Engineer: The target is a lysozyme inhibitor LprI-like N-terminal domain-containing protein from Roseobacteraceae: MRALIIPLALMAAPSAAQEIVFDPSPVEICLSVHRNDDRTPDCVGAAAETCMEQTDGGYSTVGMAKCTNAETDEWDRLLNAEYQALRAELEEADARFGGGIDRSDAIRDAQRAWIAFRDADCMAKYAQYQDGTIRTTIGTICHLTHTARRTLELRGMREGLDGDL

The starting nanobody, numbered sequentially along its chain, is: QVQLQESGGGLVQAGGSLRLSCAASGRIPLILIMGWYRQAPGKERELVATITLDGIANYADSVRGRFTIARDNAKNTVYLQMNSLNPEDTAVYYCNARRPRPNTLEFEDYWGQGTQVTVSS

This is the structural model for those sequences.
Amino acid sequence: MRALIIPLALMAAPSAAQEIVFDPSPVEICLSVHRNDDRTPDCVGAAAETCMEQTDGGYSTVGMAKCTNAETDEWDRLLNAEYQALRAELEEADARFGGGIDRSDAIRDAQRAWIAFRDADCMAKYAQYQDGTIRTTIGTICHLTHTARRTLELRGMREGLDGDL
Amino acid sequence: QVQLQESGGGLVQAGGSLRLSCAASGRIPLILIMGWYRQAPGKERELVATITLDGIANYADSVRGRFTIARDNAKNTVYLQMNSLNPEDTAVYYCNARRPRPNTLEFEDYWGQGTQVTVSS
């Protein structure tokens, strides 16, 4: 999985070297207890909210973006782990049952399509606003939400396989 | 959910000043824009002032130069300093907060119950 961090090339002024205070624990807990359903779980965004509270200057557009991107990076790390594990389990199933559509190839193709969709969907939502502060906020939250929900969805698929195997 | 609580309204003589405040409570998501609207009897609700997360303010022409909006992001609180009040400023003043919904990114609006400001001539 490629990194999802948006370059900060458009920042108008050099900020002081600001270190965020980020704890990934709320993300790990969120994944342990939730699966994808009709809505984003309330725990998505919790690590970013704590990061903004604990970081000096965190309640600003820059602080919000850094903290939200940090949570997205943790979800992306977990997404990649879930995807790799799912691929391996489906490769084993392909070898065991054979025939028909290759299960591992299908999830790879689905994941590639999902990446393209996420990027396009977030760009479409980003483009609806004129204000650069609003655009940055929409783009970062959009990436967070997509990445977290896909992670939960892949985890759910793996758990379904355990029931079938 | 977000709840907004206004304070600082009341009766004041023309030429006087009031300061309104509004605090957001409950689960506090990323609130991007806070502001004040007002509604006089028989009129539609109109914008008074808004302020972004980074402190960029916008004012209605009728209040520019007399009113100042400010916010404290750590407390999710917005203030409206109203100077040189005249009877035309008499209205119910409503606090507003806006944030994107996580799933759709459409903005949600939250409104306070309103606080009465009355300027006597």

Analyst: All structures and binding outcomes here are computed rather than measured.

Engineer: Does I33L+L105F, in CDR1 and CDR3, make the starting nanobody a weaker binder?

Analyst: The starting design has no reliable placement on the target, so neither old residue has known partners. The prediction is yes, weaker. The mutant's placement is also uncertain, leaving no contacts to explain the drop. Neither edit is kept.

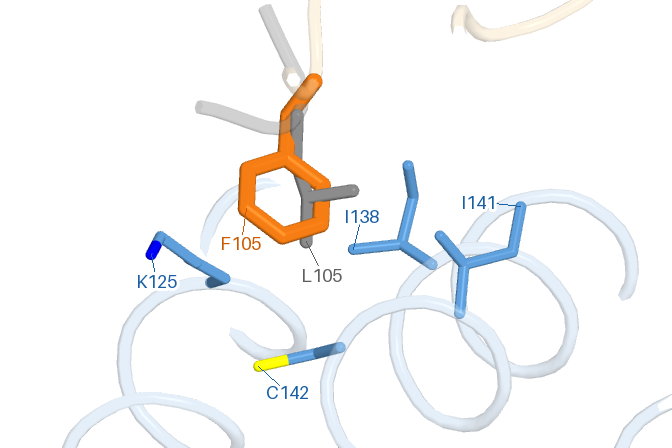
L105F near target K125, I138, I141 and C142, with the old side chain gray, the new one orange and target residues blue. The close-ups each come from a single predicted structure, whose polar contacts are dashed; the text goes by what most predictions agree on, which may be fewer bonds.

Engineer: What happens to binding if we go with R27D, reversing a CDR1 charge whose partners are unknown?

Analyst: Predicted binding gets weaker. The complex remains unresolved, so the cause is unclear, and R27 stays.

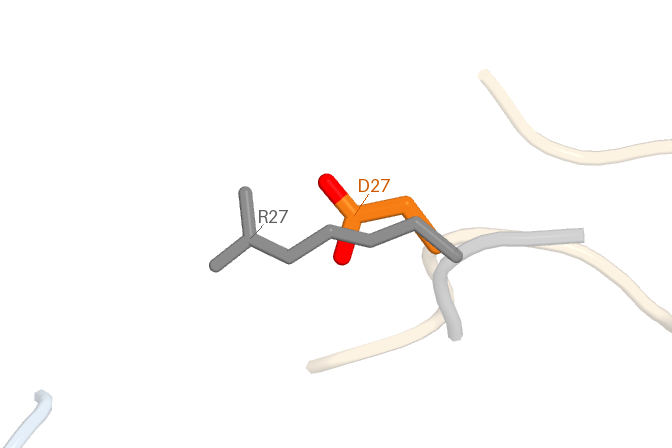
R27D, with the old binder laid onto the new pose and no target residue close enough to draw.

Engineer: State how T104I, at a CDR3 threonine with no established contacts, alters the interaction.

Analyst: The modelled interaction is diminished. Isoleucine trades a hydroxyl for hydrophobic bulk, but without a trustworthy pose the loss has no structural explanation. The starting sequence remains the best design so far.

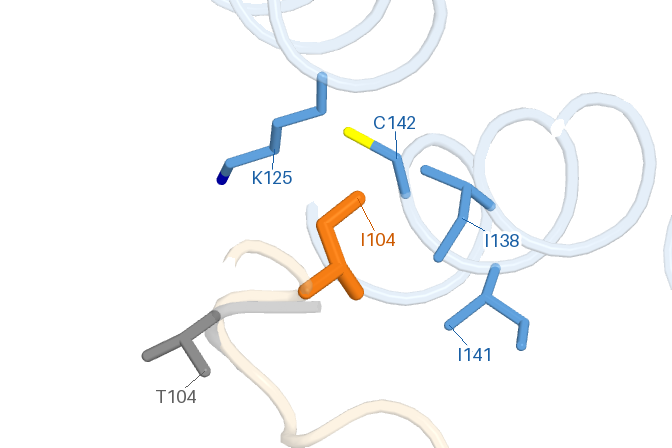
T104I near target K125, I138, I141 and C142.

Engineer: Should I prioritize P100V when choosing which binders to make? This CDR3 proline has no known partner either.

Analyst: Yes, predicted binding rises sharply. The nanobody now settles into a defined pose, with V100 against target I141. Valine suits that hydrophobic helix surface, and removing proline's backbone constraint may let the loop fit. This becomes the best design so far.

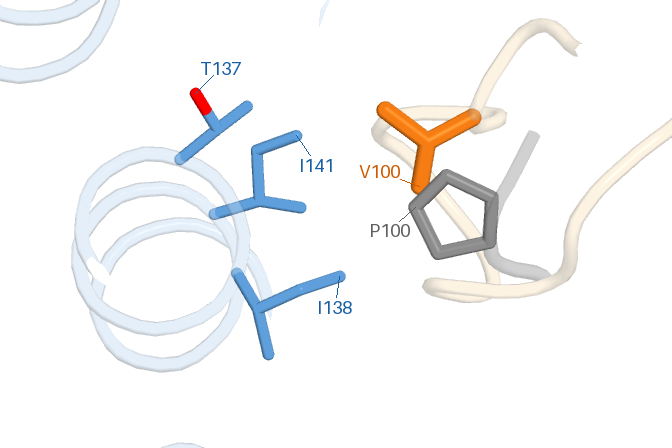
P100V near target T137, I138 and I141.

Engineer: Does I28T+P102F weaken binding? In CDR1, I28 grazes target Y59. In CDR3, P102 rests against target G45 and E49, and its backbone hydrogen-bonds to T145.

Analyst: No, predicted binding is about unchanged. T28 has no consistent partner, while F102 keeps the backbone bond and meets target G45, A48, I141 and L144. Binder R27 gains a salt bridge to target E49, and V100 moves from target I141 to I138. However, binder L30 loses target E49, and N103 loses its bond to target T40. Gains and losses may cancel, and neither edit is carried forward.

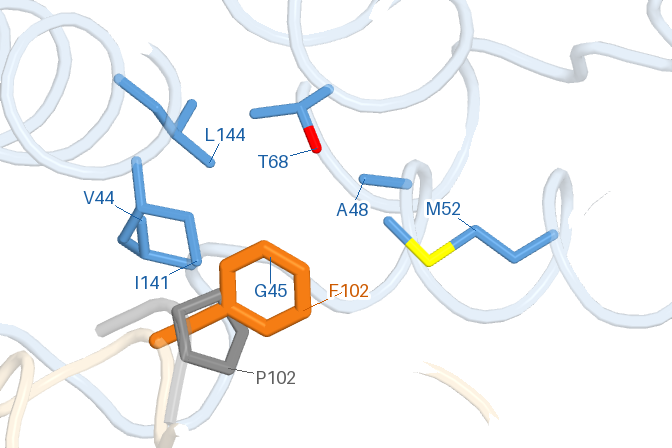
P102F near target V44, G45, A48, M52, T68, I141 and L144.

Engineer: What happens with R101S? That CDR3 arginine forms a salt bridge with target D42.

Analyst: Binding is predicted to weaken. Serine finds no lasting contact and the pose shifts: binder R27 engages target D42, G45 and E49, while binder P29 leaves target E49, E53 and Y59. A long, positive side chain may help position the loop near this acidic patch. R101 stays.

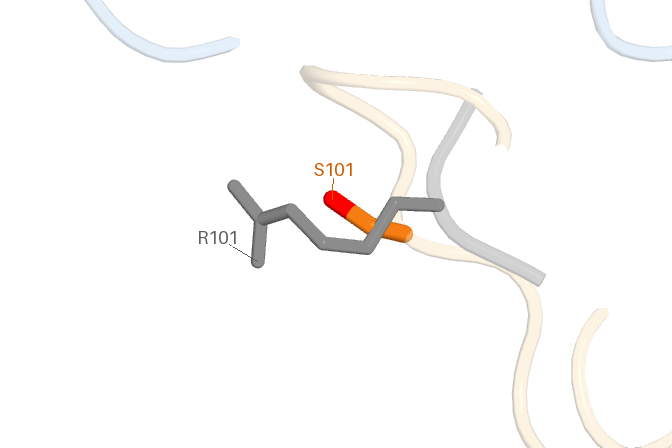
R101S, with the old binder laid onto the new pose and no target residue near enough to show.

Engineer: State how R27K+R101K alters the interaction. Besides R101's salt bridge, R27 lies against target E53 and Y59, hydrogen-bonding to E53's backbone and, through its own backbone, to Y59.

Analyst: The computed interaction is essentially unaltered. K27 keeps only the Y59 contacts, and K101 merely brushes target I141. Binder P29 loses target E53, and L32 loses target M64. The D42 salt bridge therefore looks dispensable, and lysine's charge or length may supply what serine lacked. The best design so far still carries only P100V.

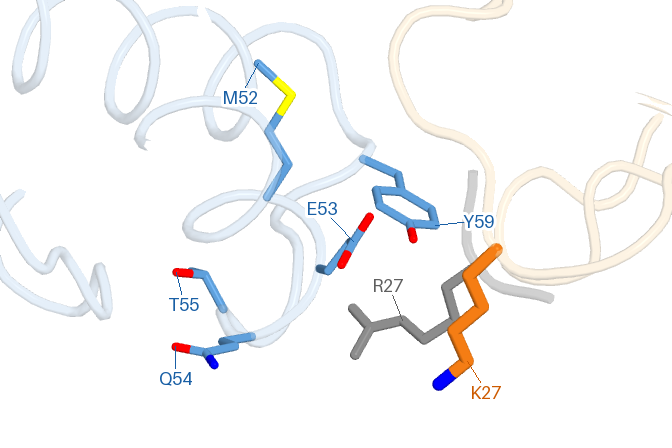
R27K near target M52, E53, Q54, T55 and Y59.

Engineer: Should I prioritize I56S+R99F? I56 in CDR2 lightly contacts target D131, and R99 in CDR3 forms a salt bridge with target E49.

Analyst: No, predicted binding falls steeply, and the pose becomes unreliable. Phenylalanine cannot pair with glutamate, making the lost salt bridge a plausible cause, though I56S may contribute. Both edits are dropped.

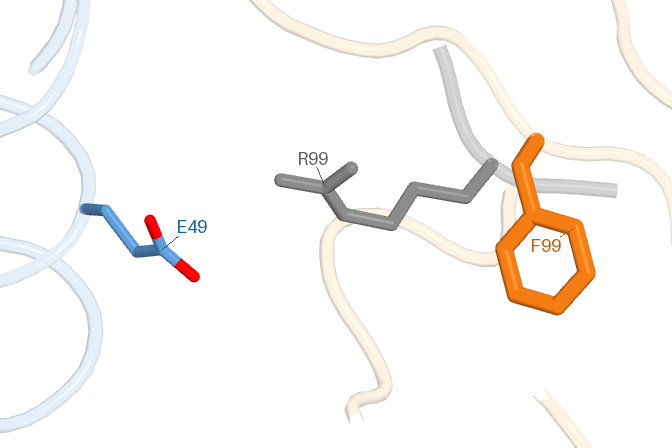
R99F near target E49.

Engineer: Does L30I make this a weaker binder? That CDR1 leucine nestles among target E49, M52, M64 and I141.

Analyst: Yes, it is predicted to be weaker. I30 keeps M52, M64 and I141 but loses E49, and neighboring P29 loses target E49, M52 and E53. New contacts from binder N73 to target Y59 and binder V100 to target I138 apparently cannot compensate. Isoleucine branches next to the backbone, which may displace the loop despite being similarly hydrophobic. The edit is not kept.

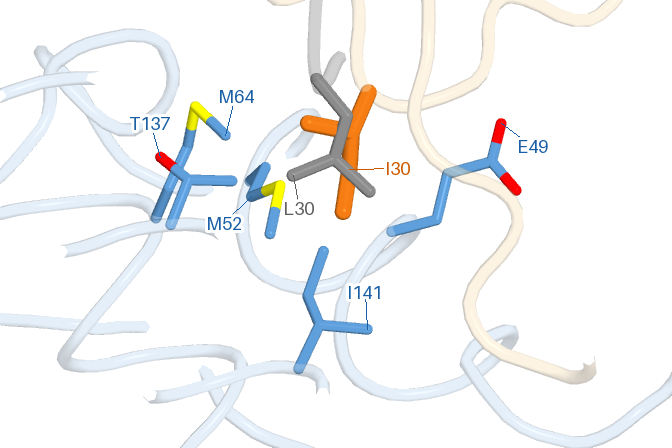
L30I near target E49, M52, M64, T137 and I141.

Engineer: What happens if we go with I28E+L32Q in CDR1? I28 skims target Y59, while L32 sits against target M64 and T137.

Analyst: Predicted binding gets much weaker, and no dependable pose remains. Glutamine may fit poorly on the largely nonpolar surface that leucine covered, and glutamate adds negative charge near target E49 and E53. Either could be responsible, and both are discarded.

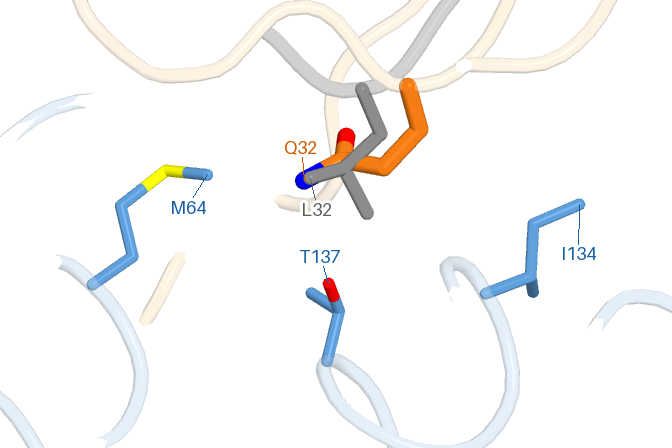
L32Q near target M64, I134 and T137.

Engineer: State how R27S+I28L alters the interaction. R27 engages target E53 and Y59, and I28 has just its light touch on Y59.

Analyst: It leaves the modelled interaction about the same. S27 hydrogen-bonds to Y59, and L28 brushes target E49 and Y59. Arginine's contacts with E53 seem to matter little, suggesting a tolerant edge of the interface. Neither edit is adopted.

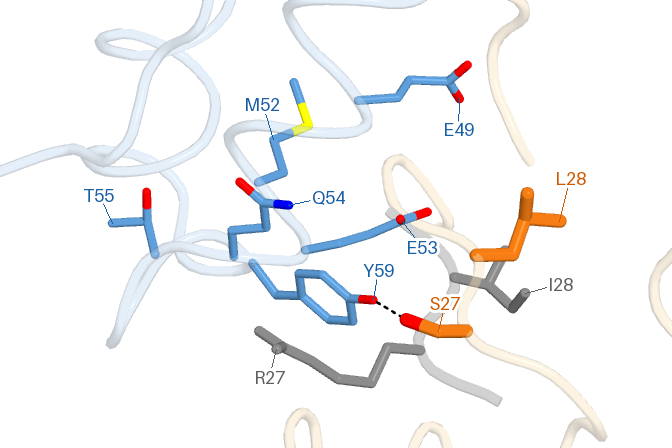
R27S+I28L near target E49, M52, E53, Q54, T55 and Y59.

Engineer: Should I prioritize T52F+D54E in CDR2? T52 touches and hydrogen-bonds to target D131, and D54 hydrogen-bonds to target T61 and T133.

Analyst: No, predicted binding falls. F52 leans on target I134 but gives up D131, while E54 bonds to T61's side chain and backbone but loses T133. Short polar residues probably fit this spot better, although the two effects cannot be separated. T52 and D54 stay.

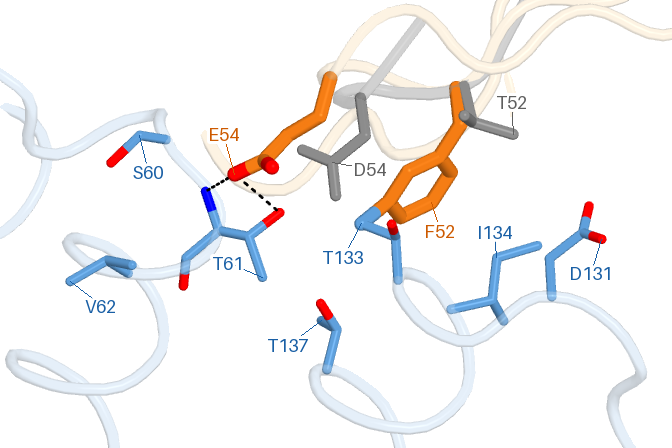
T52F+D54E near target S60, T61, V62, D131, T133, I134 and T137.

Engineer: Does R27K+L105N weaken binding? R27 still contacts target E53 and Y59, and L105 in CDR3 lies against target K125, I138, I141 and C142.

Analyst: No, the prediction is a stronger binder. K27 only grazes Y59. N105 stays against I138 and I141 and adds a hydrogen bond to I138's backbone, while binder V100 also reaches I138. That bond may help seat CDR3. R27K appeared earlier in a neutral pair, which points toward N105 without isolating it. Both edits join P100V in the best design so far.

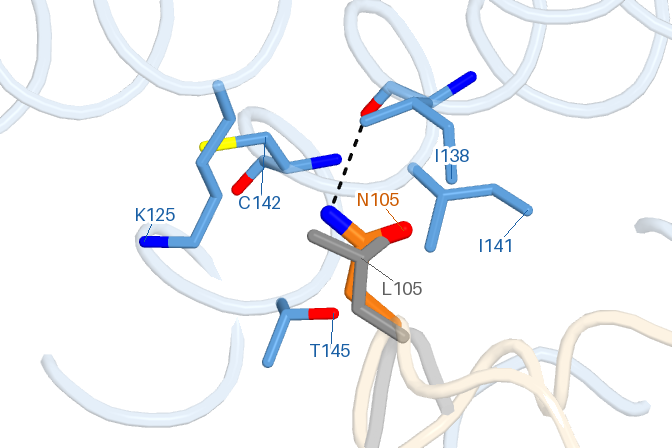
L105N near target K125, I138, I141, C142 and T145.

Engineer: What happens with F107R? This CDR3 phenylalanine rests on target Y129 and I138.

Analyst: Predicted binding gets far weaker, and the nanobody loses its defined placement. The ring probably covers a hydrophobic patch where arginine's charge is hard to accommodate. F107 stays.

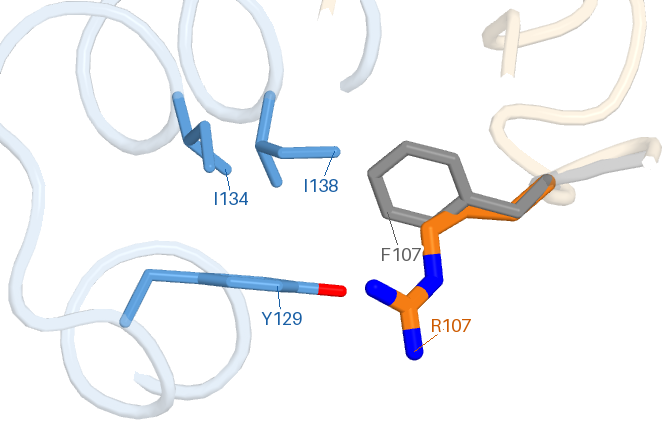
F107R near target Y129, I134 and I138.

Engineer: State how N58K+N103S alters the interaction. N58 in CDR2 has no regular partner. N103 in CDR3 touches target V44 and hydrogen-bonds to D42 and the backbone of T40.

Analyst: The predicted interaction is enhanced. K58 also lacks a regular partner, and S103 simply rests against T40. With those hydrogen bonds gone, the contacts don't explain the gain. Serine might ease the loop's fit, or lysine might attract the acidic target from a distance. Both edits are carried forward.

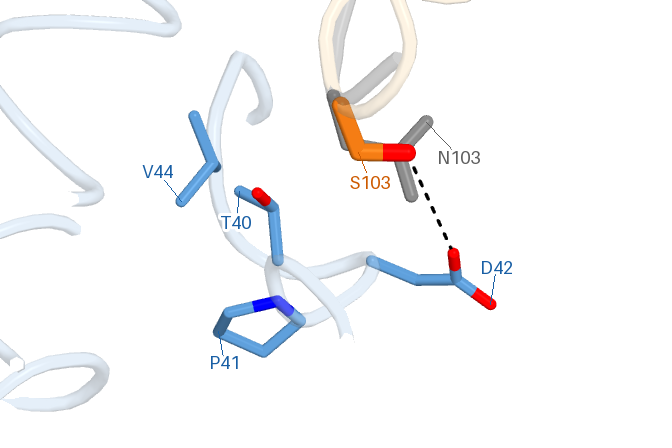
N103S near target T40, P41, D42 and V44.

Engineer: Should I prioritize L30F+I33T in CDR1? L30 contacts target E49, M52, M64 and I141, and I33 lies against target I134.

Analyst: Yes, predicted binding rises. F30 keeps M52 and I141 and trades E49 and M64 for G45 and A48, while T33 only skims I134. Binder K27, P29 and L32 gain contact with target Y59, E49 and I138, respectively. K27 loses a salt bridge to target E49, and binder I28 and P29 lose target Y59 and M52. The small G45 and A48 plausibly leave room for a ring, though T33 may share the credit. Both edits are kept.

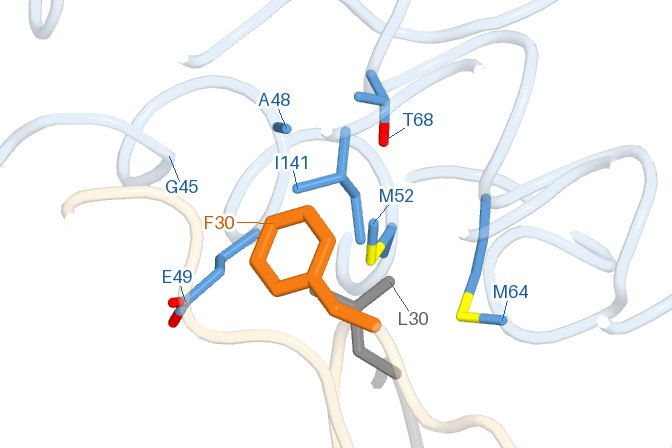
L30F near target G45, A48, E49, M52, M64, T68 and I141.

Engineer: Which design is best overall?

Analyst: The one carrying R27K+L30F+I33T+N58K+P100V+N103S+L105N. It has a confidently modelled interface and is predicted to bind far better than the start. Its sequence is: QVQLQESGGGLVQAGGSLRLSCAASGKIPFILTMGWYRQAPGKERELVATITLDGIAKYADSVRGRFTIARDNAKNTVYLQMNSLNPEDTAVYYCNARRVRPSTNEFEDYWGQGTQVTVSS

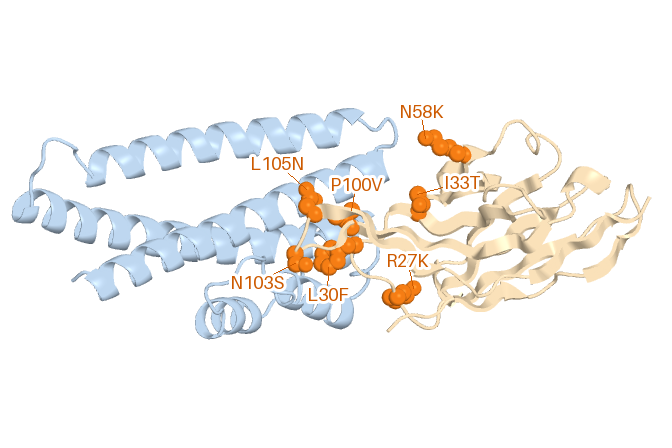
The whole final complex, with the target pale blue, the binder pale orange and side chains that differ from the start as orange spheres.

Engineer: What does this target want from a binder?

Analyst: The predictions favor hydrophobic side chains over its helices. Binder F30 covers target G45, A48, M52 and I141, and L32 meets I134, T137 and I138. V100, the single edit that first gave a defined pose, sits on target I141, and F107 on I138.

Around that core, they favor short polar residues. Binder T52 rests on target T133 and I134, D54 hydrogen-bonds to T61 and T133, and N105 ends up against T145. CDR3's backbone also contributes, bonding from P102 to target T145 and from S103 and T104 to target R149. Arginine at binder 99 and a positive residue at 101 look worth retaining, although neither has a steady contact in the final model. Binder positions 27, 28 and 102 tolerate some variation.

The predictions disfavor isoleucine at binder 30, serine at 101 and, most strongly, arginine at 107. With less certainty, because the edits were paired or the pose unresolved, they also argue against acidic residues at 27 and 28, glutamine at 32, larger residues at 52 and 54, phenylalanine at 99 or 105, and isoleucine at 104.